Q: Which surface does this nanobody cover on its target, a thioesterase family protein from an unclassified Pseudoxanthomonas?

Target: MSSALSKLAVGLTHEAAMTVETRHLVPSVGSGWPGFADMPPVFATAMLVGFIEQTCIELLRPYYLPGQHSVGTEIAMSHDAPTAAGRQVKAKVELIAVEARMLTFAVEASDDAGVIGGGLHRRALIDVAKFMSRLETRYTR

Starting nanobody: EVQLVESGGGLVQAGGSLRLSCVASGIEVRKHLLAWYRQPPGNERDWVATIKRRHTMYADSVKGRFTVSRDNAKNTLYLQMNSLEPEDTATYYCWDKKNKIWGQGTLVTVSS

Structure prediction before any mutation:
């Protein structure tokens, strides 16, 4: 049964694809941030980061125990080439380190013209209830 | 053929520094994800640090004390280890993700 956390091993990989739509373009990011509104309409770095996170989550989903998820803790990547609306972006992620609840991924993204970005990403496995309880106490005593 | 050869290990006093080298052949280090791992005596191999292009990440236990880097002209990966502690005693290995190849290791012993 592949749902047990004890089977989460270095070397696991996952690939995903998305089509770049208007909502993924730089002018569409953060409606309250006017600095984006007049930028070129290309695939936004913020959306690439989100897609990378989503791809890592898809890799991890079968391994979460009941009540578990993961949260991103660190992202170090480059976005080296632009992608136009209507084009496909693919992401490939690989689990390269497991340290108790901490997970480190190698990540890469490409479009039809080649590699568009990549780097490293870390996520923490969490128990959602405990995570939300600690969040509540951040602002109270 | 792909080879990774570590060197620079030795005996050092707590608080001291060492720089490990991993000379690569059969690959270009600038194009690969490379990592340092360590195996303390009688324990499993633990991740230390990774470099991919200009991006680096570190295990929490070494953050701020260790720095991974490379010299593309010498095709060499480095690990600069500062403020060494007895808990850093281990055999240190370099690793190439693409080929799944390990070096033979270099022993670091930190005395108190």
């Amino acid at each position: 049964m592949s749902s047990a956390l004890s089977k989460l091993a270095v070397g696991l990989t996952h690939e995903a694809a998305m089509t770049v739509e208007t909502r993924h373009l730089v002018p569409s990011v953060g409606s309250g941030w006017p600095g984006f509104a007049d930028m070129p309409p290309v695939f936004a770095t913020a959306m690439l980061v989100g897609f990378i996170e989503q791809t890592c989550i898809e890799l991890l989903r079968p391994y979460y125990l009941p009540g578990q998820h993961s949260v991103g803790t660190e992202i170090a990547m480059s976005h080296d080439a632009p992608t136009a609306a209507g084009r496909q972006v693919k992401a490939k992620v690989e689990l390269i380190a497991v340290e108790a609840r901490m997970l480190t991924f190698a990540v890469e993204a490409s479009d039809d013209a080649g590699v568009i970005g990549g780097g490293l990403h870390r996520r923490a496995l969490i128990d959602v209830a405990k995570f939300m309880s600690r969040l509540e106490t951040r602002y109270t005593r | 053929e792909v080879q990774l050869v570590e060197s620079g290990g030795g005996l050092v006093q707590a608080g001291g520094s060492l720089r490990l080298s991993c000379v690569a052949s059969g690959i270009e280090v600038r194009k690969h994800l490379l990592a340092w791992y360590r195996q303390p005596p009688g324990n499993e191999r633990d991740w230390v640090a990774t470099i991919k292009r200009r991006h680096t990440m570190y295990a929490d236990s070494v953050k701020g004390r260790f720095t991974v880097s490379r010299d593309n002209a010498k095709n060499t990966l480095y690990l600069q280890m500062n403020s060494l502690e007895p808990e850093d005693t281990a055999t240190y290995y370099c690793w190439d993700k693409k080929n799944k190849i390990w070096g033979q290791g270099t022993l670091v012993t930190v005395s108190s």

A: It covers a face made mostly of strands, with a hydrophobic patch around the target's Ile96, Ala106 and Leu120 and charged residues such as Glu74, Glu94, Glu99 and Arg122 nearby. Numbering is sequential along each chain and follows no antibody scheme. All structures and outcomes here are computed, and none is measured.

Q: What does Tyr58Phe, in the binder's CDR2, do?

A: The variant is level with the starting design by the score, so the baseline stays. Either ring only grazes the target's Arg122, which suggests the hydroxyl matters little. Elsewhere, the binder's Arg54 gains a salt bridge to Asp80, while its Lys100 loses one to Glu94.

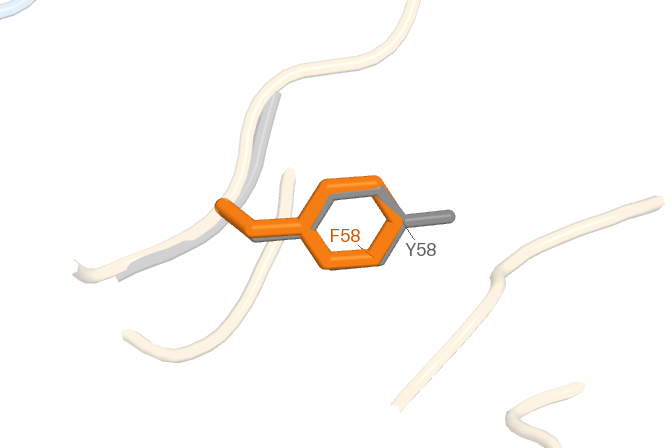
Tyr58Phe, with no target residue near enough to draw; close-ups show old side chains in gray, new ones in orange and target residues in blue. The close-ups each come from a single predicted structure, whose polar contacts are dashed; the description keeps to bonds found in a majority of the models.

Q: And Ala59Trp, next door?

A: It is predicted to bind worse. Alanine hardly reaches the target's Glu99, whereas tryptophan lies against it and forms a hydrogen bond. The added contact does not explain the decline, though the bulky ring may be awkward to accommodate.

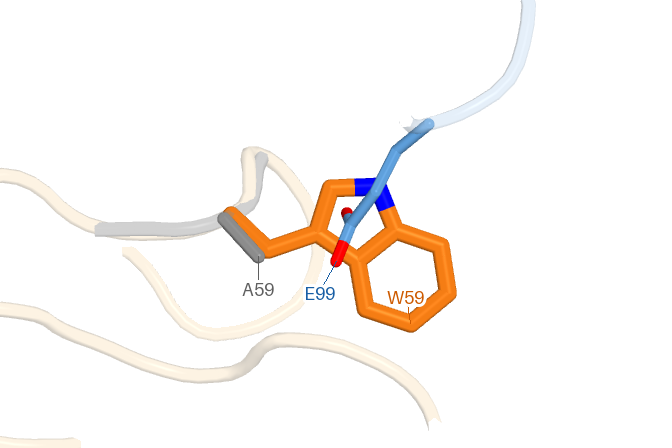
Ala59Trp with the target's Glu99.

Q: What about Leu33Phe in CDR1?

A: That variant is far inferior by the score. Leucine rests against the target's Ile96 and Ala106. Phenylalanine keeps both and reaches Leu120, but the binder's Lys52 loses contact with Gly119. The larger ring may crowd the neighboring CDR2.

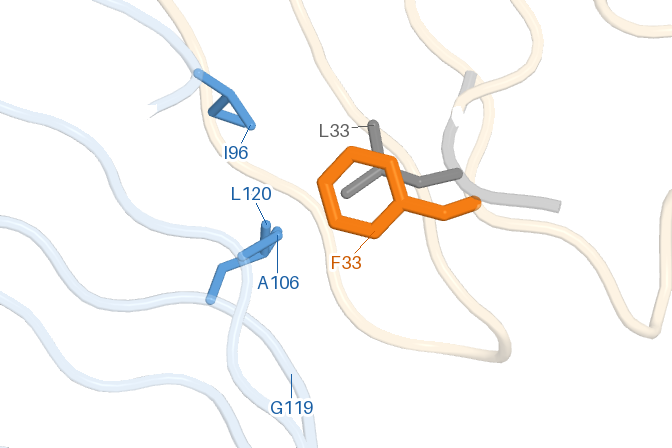
Leu33Phe with the target's Ile96, Ala106, Gly119 and Leu120.

Q: How do Thr50Ser, Arg53Asn, Met57Arg and Tyr58Met fare together in CDR2?

A: They are predicted to bind much worse, with no reliable placement on the target. In the baseline, Thr50 meets the target's Ile96 and Leu120, Arg53 pairs with Asp80, and Met57 lies across Glu74, Ile75 and Leu120 through Arg122. Putting a positive charge so near Arg122 could be costly, but no mutation is isolated.

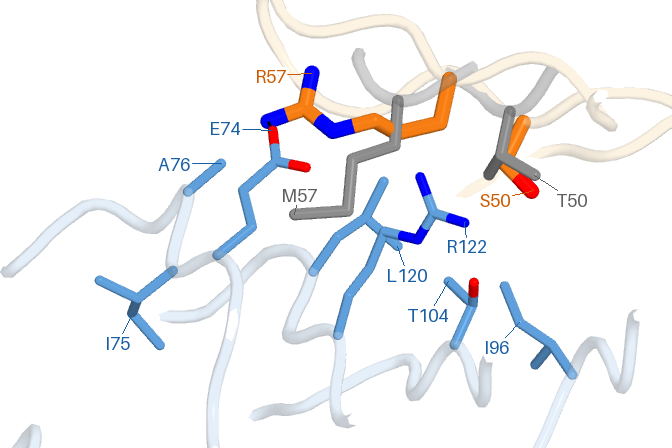
Met57Arg and Thr50Ser with target residues including Glu74, Ile96, Leu120 and Arg122.

Q: What happens with Ala59Thr?

A: It is superior by the score and becomes the baseline. Threonine turns alanine's marginal contact with the target's Glu99 into a hydrogen bond. Since tryptophan also bonds there, the likely advantage is offering a donor on a small side chain.

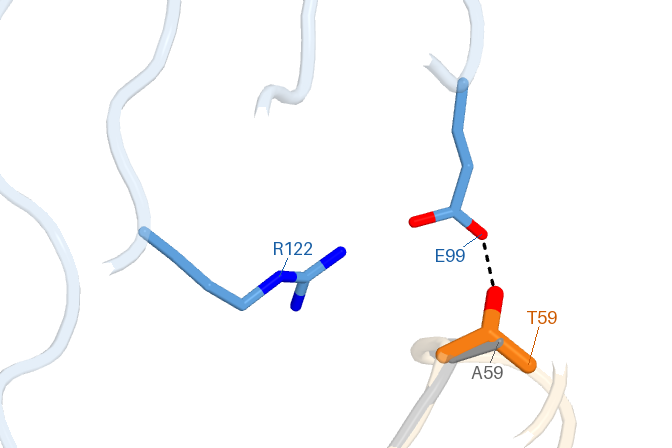
Ala59Thr with the target's Glu99 and Arg122.

Q: What comes of adding Leu33Gln, Arg53Glu, Arg54Lys and Tyr58Phe?

A: This variant is predicted to bind better, and all four mutations join Thr59 in the new baseline. Gln33 only skims Ile96 and Ala106, where leucine sat against Ala106. Position 53 gives up its salt bridge to Asp80, and position 54 its hydrogen bond to Ser78. The binder's Tyr37 also loses a hydrogen bond to the Ile96 backbone, and its Lys97 fits less closely against Glu94 and Ala106.

Meanwhile, the binder's Lys52 settles against Ala106 and Leu120. That closer fit may outweigh the losses, but no single mutation can take the credit.

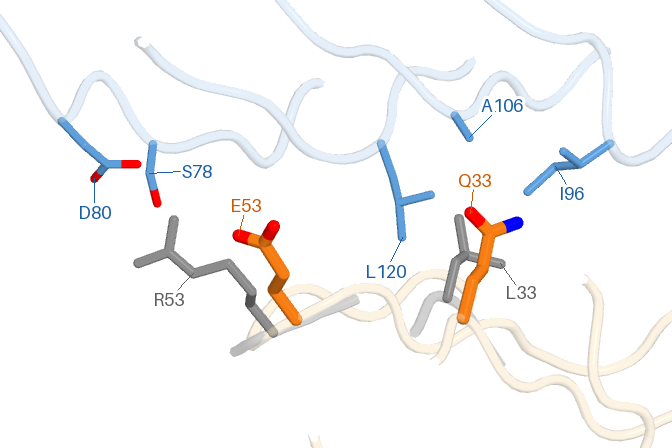
Leu33Gln and Arg53Glu with the target's Ser78, Asp80, Ile96, Ala106 and Leu120.

Q: How about Gln33Leu, Lys54Glu, Phe58His and Thr59Ala?

A: By the score, they are far inferior to the baseline. Positions 33 and 58 remain marginal, Glu54 has no lasting contact, and Ala59 cannot hydrogen-bond to the target's Glu99. The binder's Asp60 bonds to Glu99 through a backbone contact, but brings like charges together. Tyr37 regains its bond, while Lys52 loses both Ala106 and its hydrogen bond to the Val107 backbone, a plausible part of the cost.

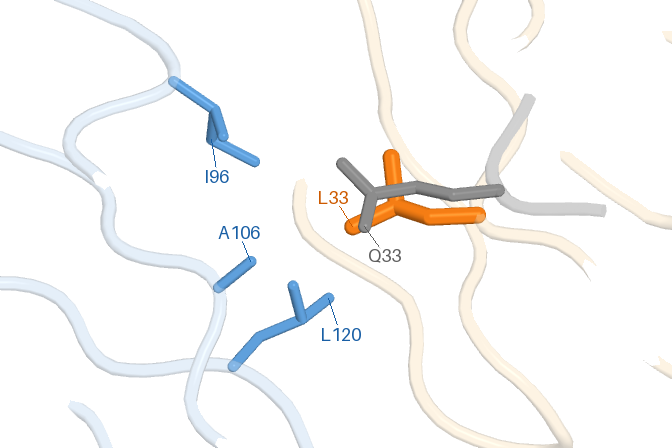
Gln33Leu with the target's Ile96, Ala106 and Leu120.

Q: And Gln33Pro, Met57Glu, Phe58Leu and Thr59Phe?

A: Predicted binding is much worse, and the complex is too uncertain to read new contacts from. Glutamate would put a negative charge where methionine lies against the target's Glu74 and Leu120, and phenylalanine has no donor for Glu99. Proline could also distort CDR1.

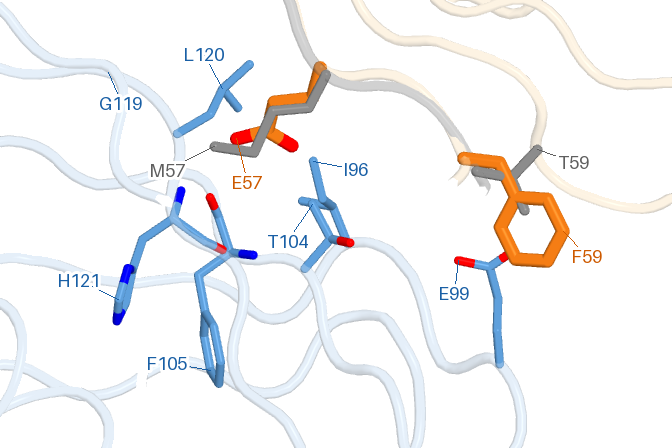
Met57Glu and Thr59Phe, laid onto the earlier design's pose, with target residues including Ile96, Glu99 and Leu120.

Q: What do Thr50Gln, Thr56Lys, Phe58Asn and Thr59Arg give?

A: They give a variant far inferior by the score, with no dependable docking. Arginine might seem a natural partner for the target's Glu99, but it is much longer than threonine. Glutamine likewise puts a longer polar chain against Ile96 and Leu120. Either could spoil the fit, as could the other two mutations.

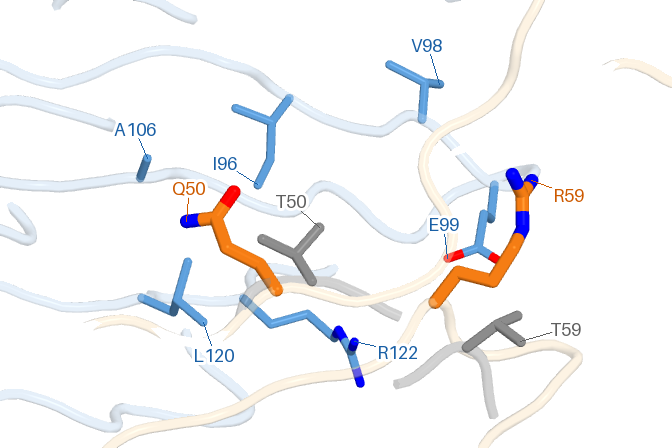
Thr50Gln and Thr59Arg with target residues including Ile96, Glu99, Leu120 and Arg122.

Q: What does Thr56Ser do alone?

A: Predicted binding is about the same, and the baseline keeps threonine. Both residues just brush the target's Leu120, so the methyl group appears to contribute little.

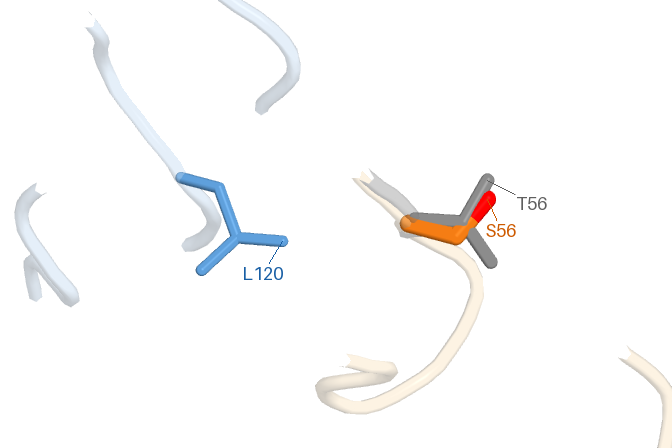
Thr56Ser with the target's Leu120.

Q: What about Thr50Tyr, Lys52Arg, His55Thr and Phe58Gln?

A: The variant is predicted to bind far worse and finds no convincing position. In the baseline, His55 nestles against the target's Ala76 through Ser78, Gly119 and Leu120, hydrogen-bonding to the Ser78 side chain and the backbones of Ser78 and Gly118. Threonine is probably too short to do the same. Larger residues at 50 and 52 could also disturb the fit around Leu120.

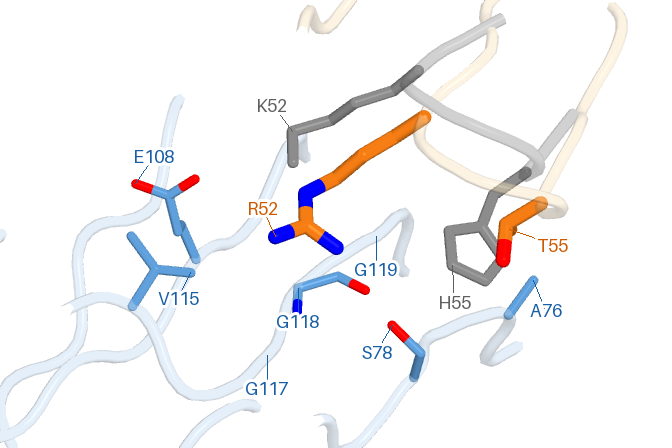
Lys52Arg and His55Thr with target residues including Ala76, Ser78, Gly118 and Gly119.

Q: How do Thr50Gln, Lys54Met, Phe58Leu and Thr59Asp compare?

A: They are far inferior by the score, and the binding mode is unresolved. Lys54 and Phe58 have little contact to lose, so suspicion falls on the others. Aspartate would face the like charge of the target's Glu99, and glutamine replaces the compact threonine beside Ile96 and Leu120.

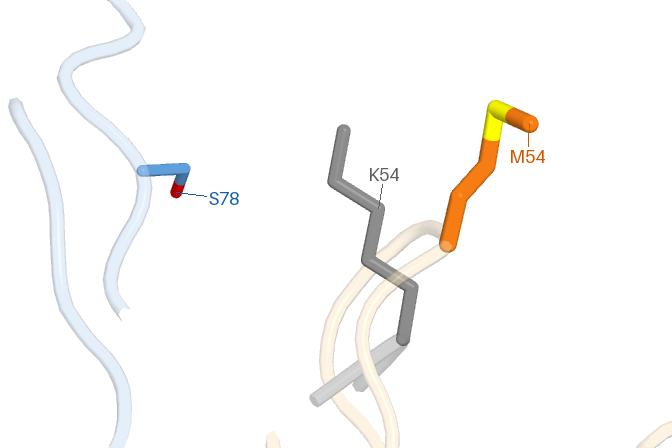
Lys54Met with the target's Ser78.

Q: And His55Tyr, Met57Ile, Phe58Asp and Thr59Ile?

A: Much worse binding is predicted, without a trustworthy pose. Tyrosine lacks the ring nitrogens that suit histidine to the site by the target's Ser78. Branched isoleucine may not follow the surface as methionine does, and at 59 it offers Glu99 no hydroxyl. These effects cannot be separated.

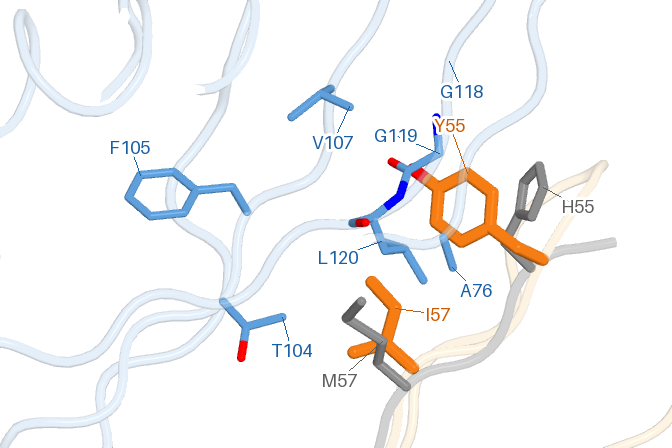
His55Tyr and Met57Ile, laid onto the earlier design's pose, with target residues including Ala76, Gly118, Gly119 and Leu120.

Q: What is the result of Thr50Tyr, Met57Trp, Phe58Gln and Thr59Arg?

A: By the score this variant is far inferior, and its placement is uncertain. Thr50 and Met57 both lie against the target's Leu120, so two large rings may overfill that space. The threonine that bonds to Glu99 is replaced as well.

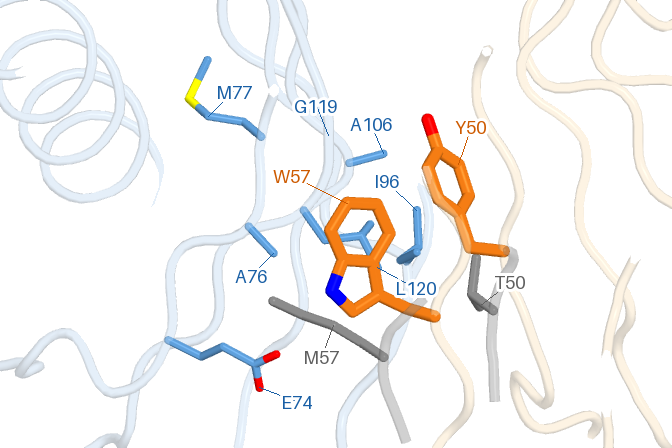
Met57Trp and Thr50Tyr with target residues including Glu74, Ile96, Ala106 and Leu120.

Q: What about Gln33Leu, Lys52Glu, His55Phe and Thr59Ala?

A: They are predicted to bind much worse. Phe55 keeps most of histidine's packing but none of its hydrogen bonds. Glu52 retains only Leu120, losing the bond to the Val107 backbone, and Ala59 loses the bond to Glu99. Leu33 now leans on Ile96, and the binder's Tyr37, Lys54 and Lys97 gain contacts, but these apparently cannot replace the lost hydrogen bonds.

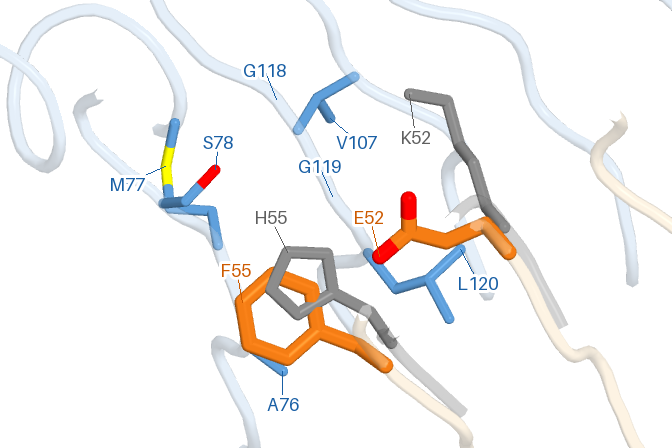
His55Phe and Lys52Glu with target residues including Ala76, Ser78, Val107, Gly118 and Leu120.

Q: What does Lys52Asp do by itself?

A: It leaves the design far inferior by the score. Lysine runs along the target's Ala106, Gly119 and Leu120 and hydrogen-bonds to the Val107 backbone, while aspartate scarcely reaches Gly119 and Leu120. The binder's Met57 also loses Ile75, although Tyr37 bonds to the Ile96 backbone and Lys54 pairs with Asp80. This isolates position 52, which seems to need lysine's reach and its ability to donate a hydrogen bond.

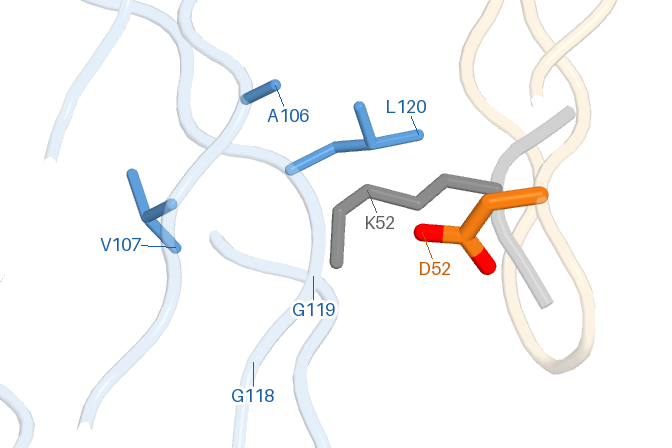
Lys52Asp with the target's Ala106, Val107, Gly118, Gly119 and Leu120.

Q: How do Gln33Leu, Glu53Arg, Thr59Ala and, in CDR3, Lys97Arg fare?

A: The prediction is for far worse binding. Leu33 rests on Ile96 and Ala106, Arg53 restores the salt bridge to Asp80, Tyr37 regains its bond, and Arg97 keeps the Glu94 salt bridge while lying closer. However, Ala59 and the binder's Trp47 draw away from Glu99, Lys52 loses Ala106, and His55 loses its bond to Gly118. These losses may matter more than the gains.

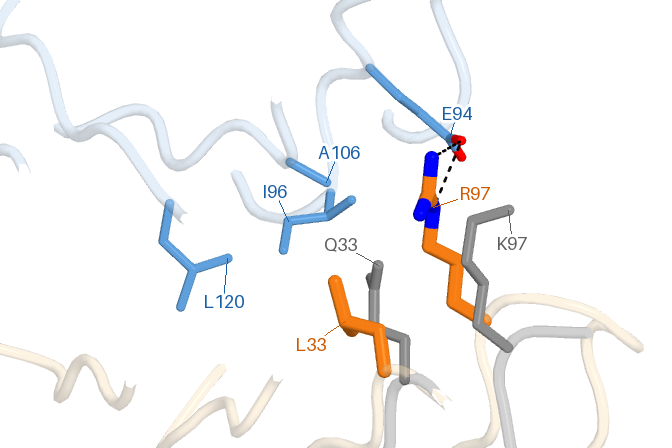
Lys97Arg and Gln33Leu with the target's Glu94, Ile96, Ala106 and Leu120.

Q: Which design is best overall?

A: It is the baseline carrying Leu33Gln, Arg53Glu, Arg54Lys, Tyr58Phe and Ala59Thr. It is predicted to bind far better than the starting design, with a confidently modelled interface.

Final nanobody: EVQLVESGGGLVQAGGSLRLSCVASGIEVRKHQLAWYRQPPGNERDWVATIKEKHTMFTDSVKGRFTVSRDNAKNTLYLQMNSLEPEDTATYYCWDKKNKIWGQGTLVTVSS

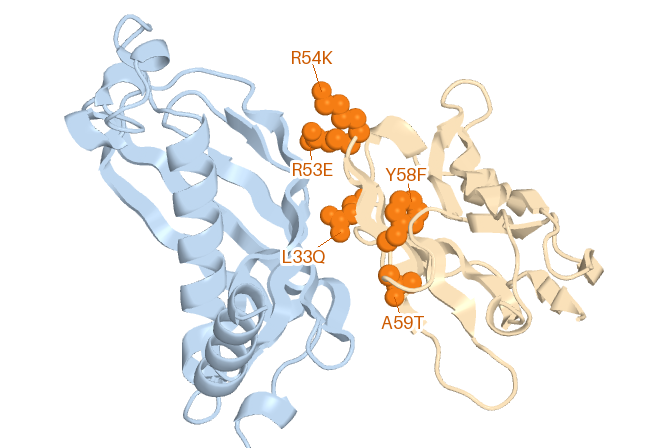
The final complex, with the target in pale blue, the binder in pale orange and side chains that differ from the start as orange spheres.

Q: What does this target want from a binder?

A: The predictions favor an interface centered on CDR2, with a long lysine at 52 reaching the target's Val107 backbone and a small donor, threonine, at 59 for Glu99. They also favor keeping His55 for its bonds to Ser78 and Gly118, and compact Thr50 and flexible Met57 around Leu120, although these three change only in combinations.

Around that core, the binder's Trp47 covers Ala97, Glu99 and Thr104, while its Asp60, Lys63 and Lys97 pair with Arg122, Glu74 and Glu94, respectively. Positions 56 and 58 tolerate the conservative swaps tried alone, and a salt bridge to Asp80 appears dispensable. The predictions argue against phenylalanine at 33, tryptophan at 59, an acidic residue at 52, and gaining outer contacts at the expense of the CDR2 hydrogen bonds.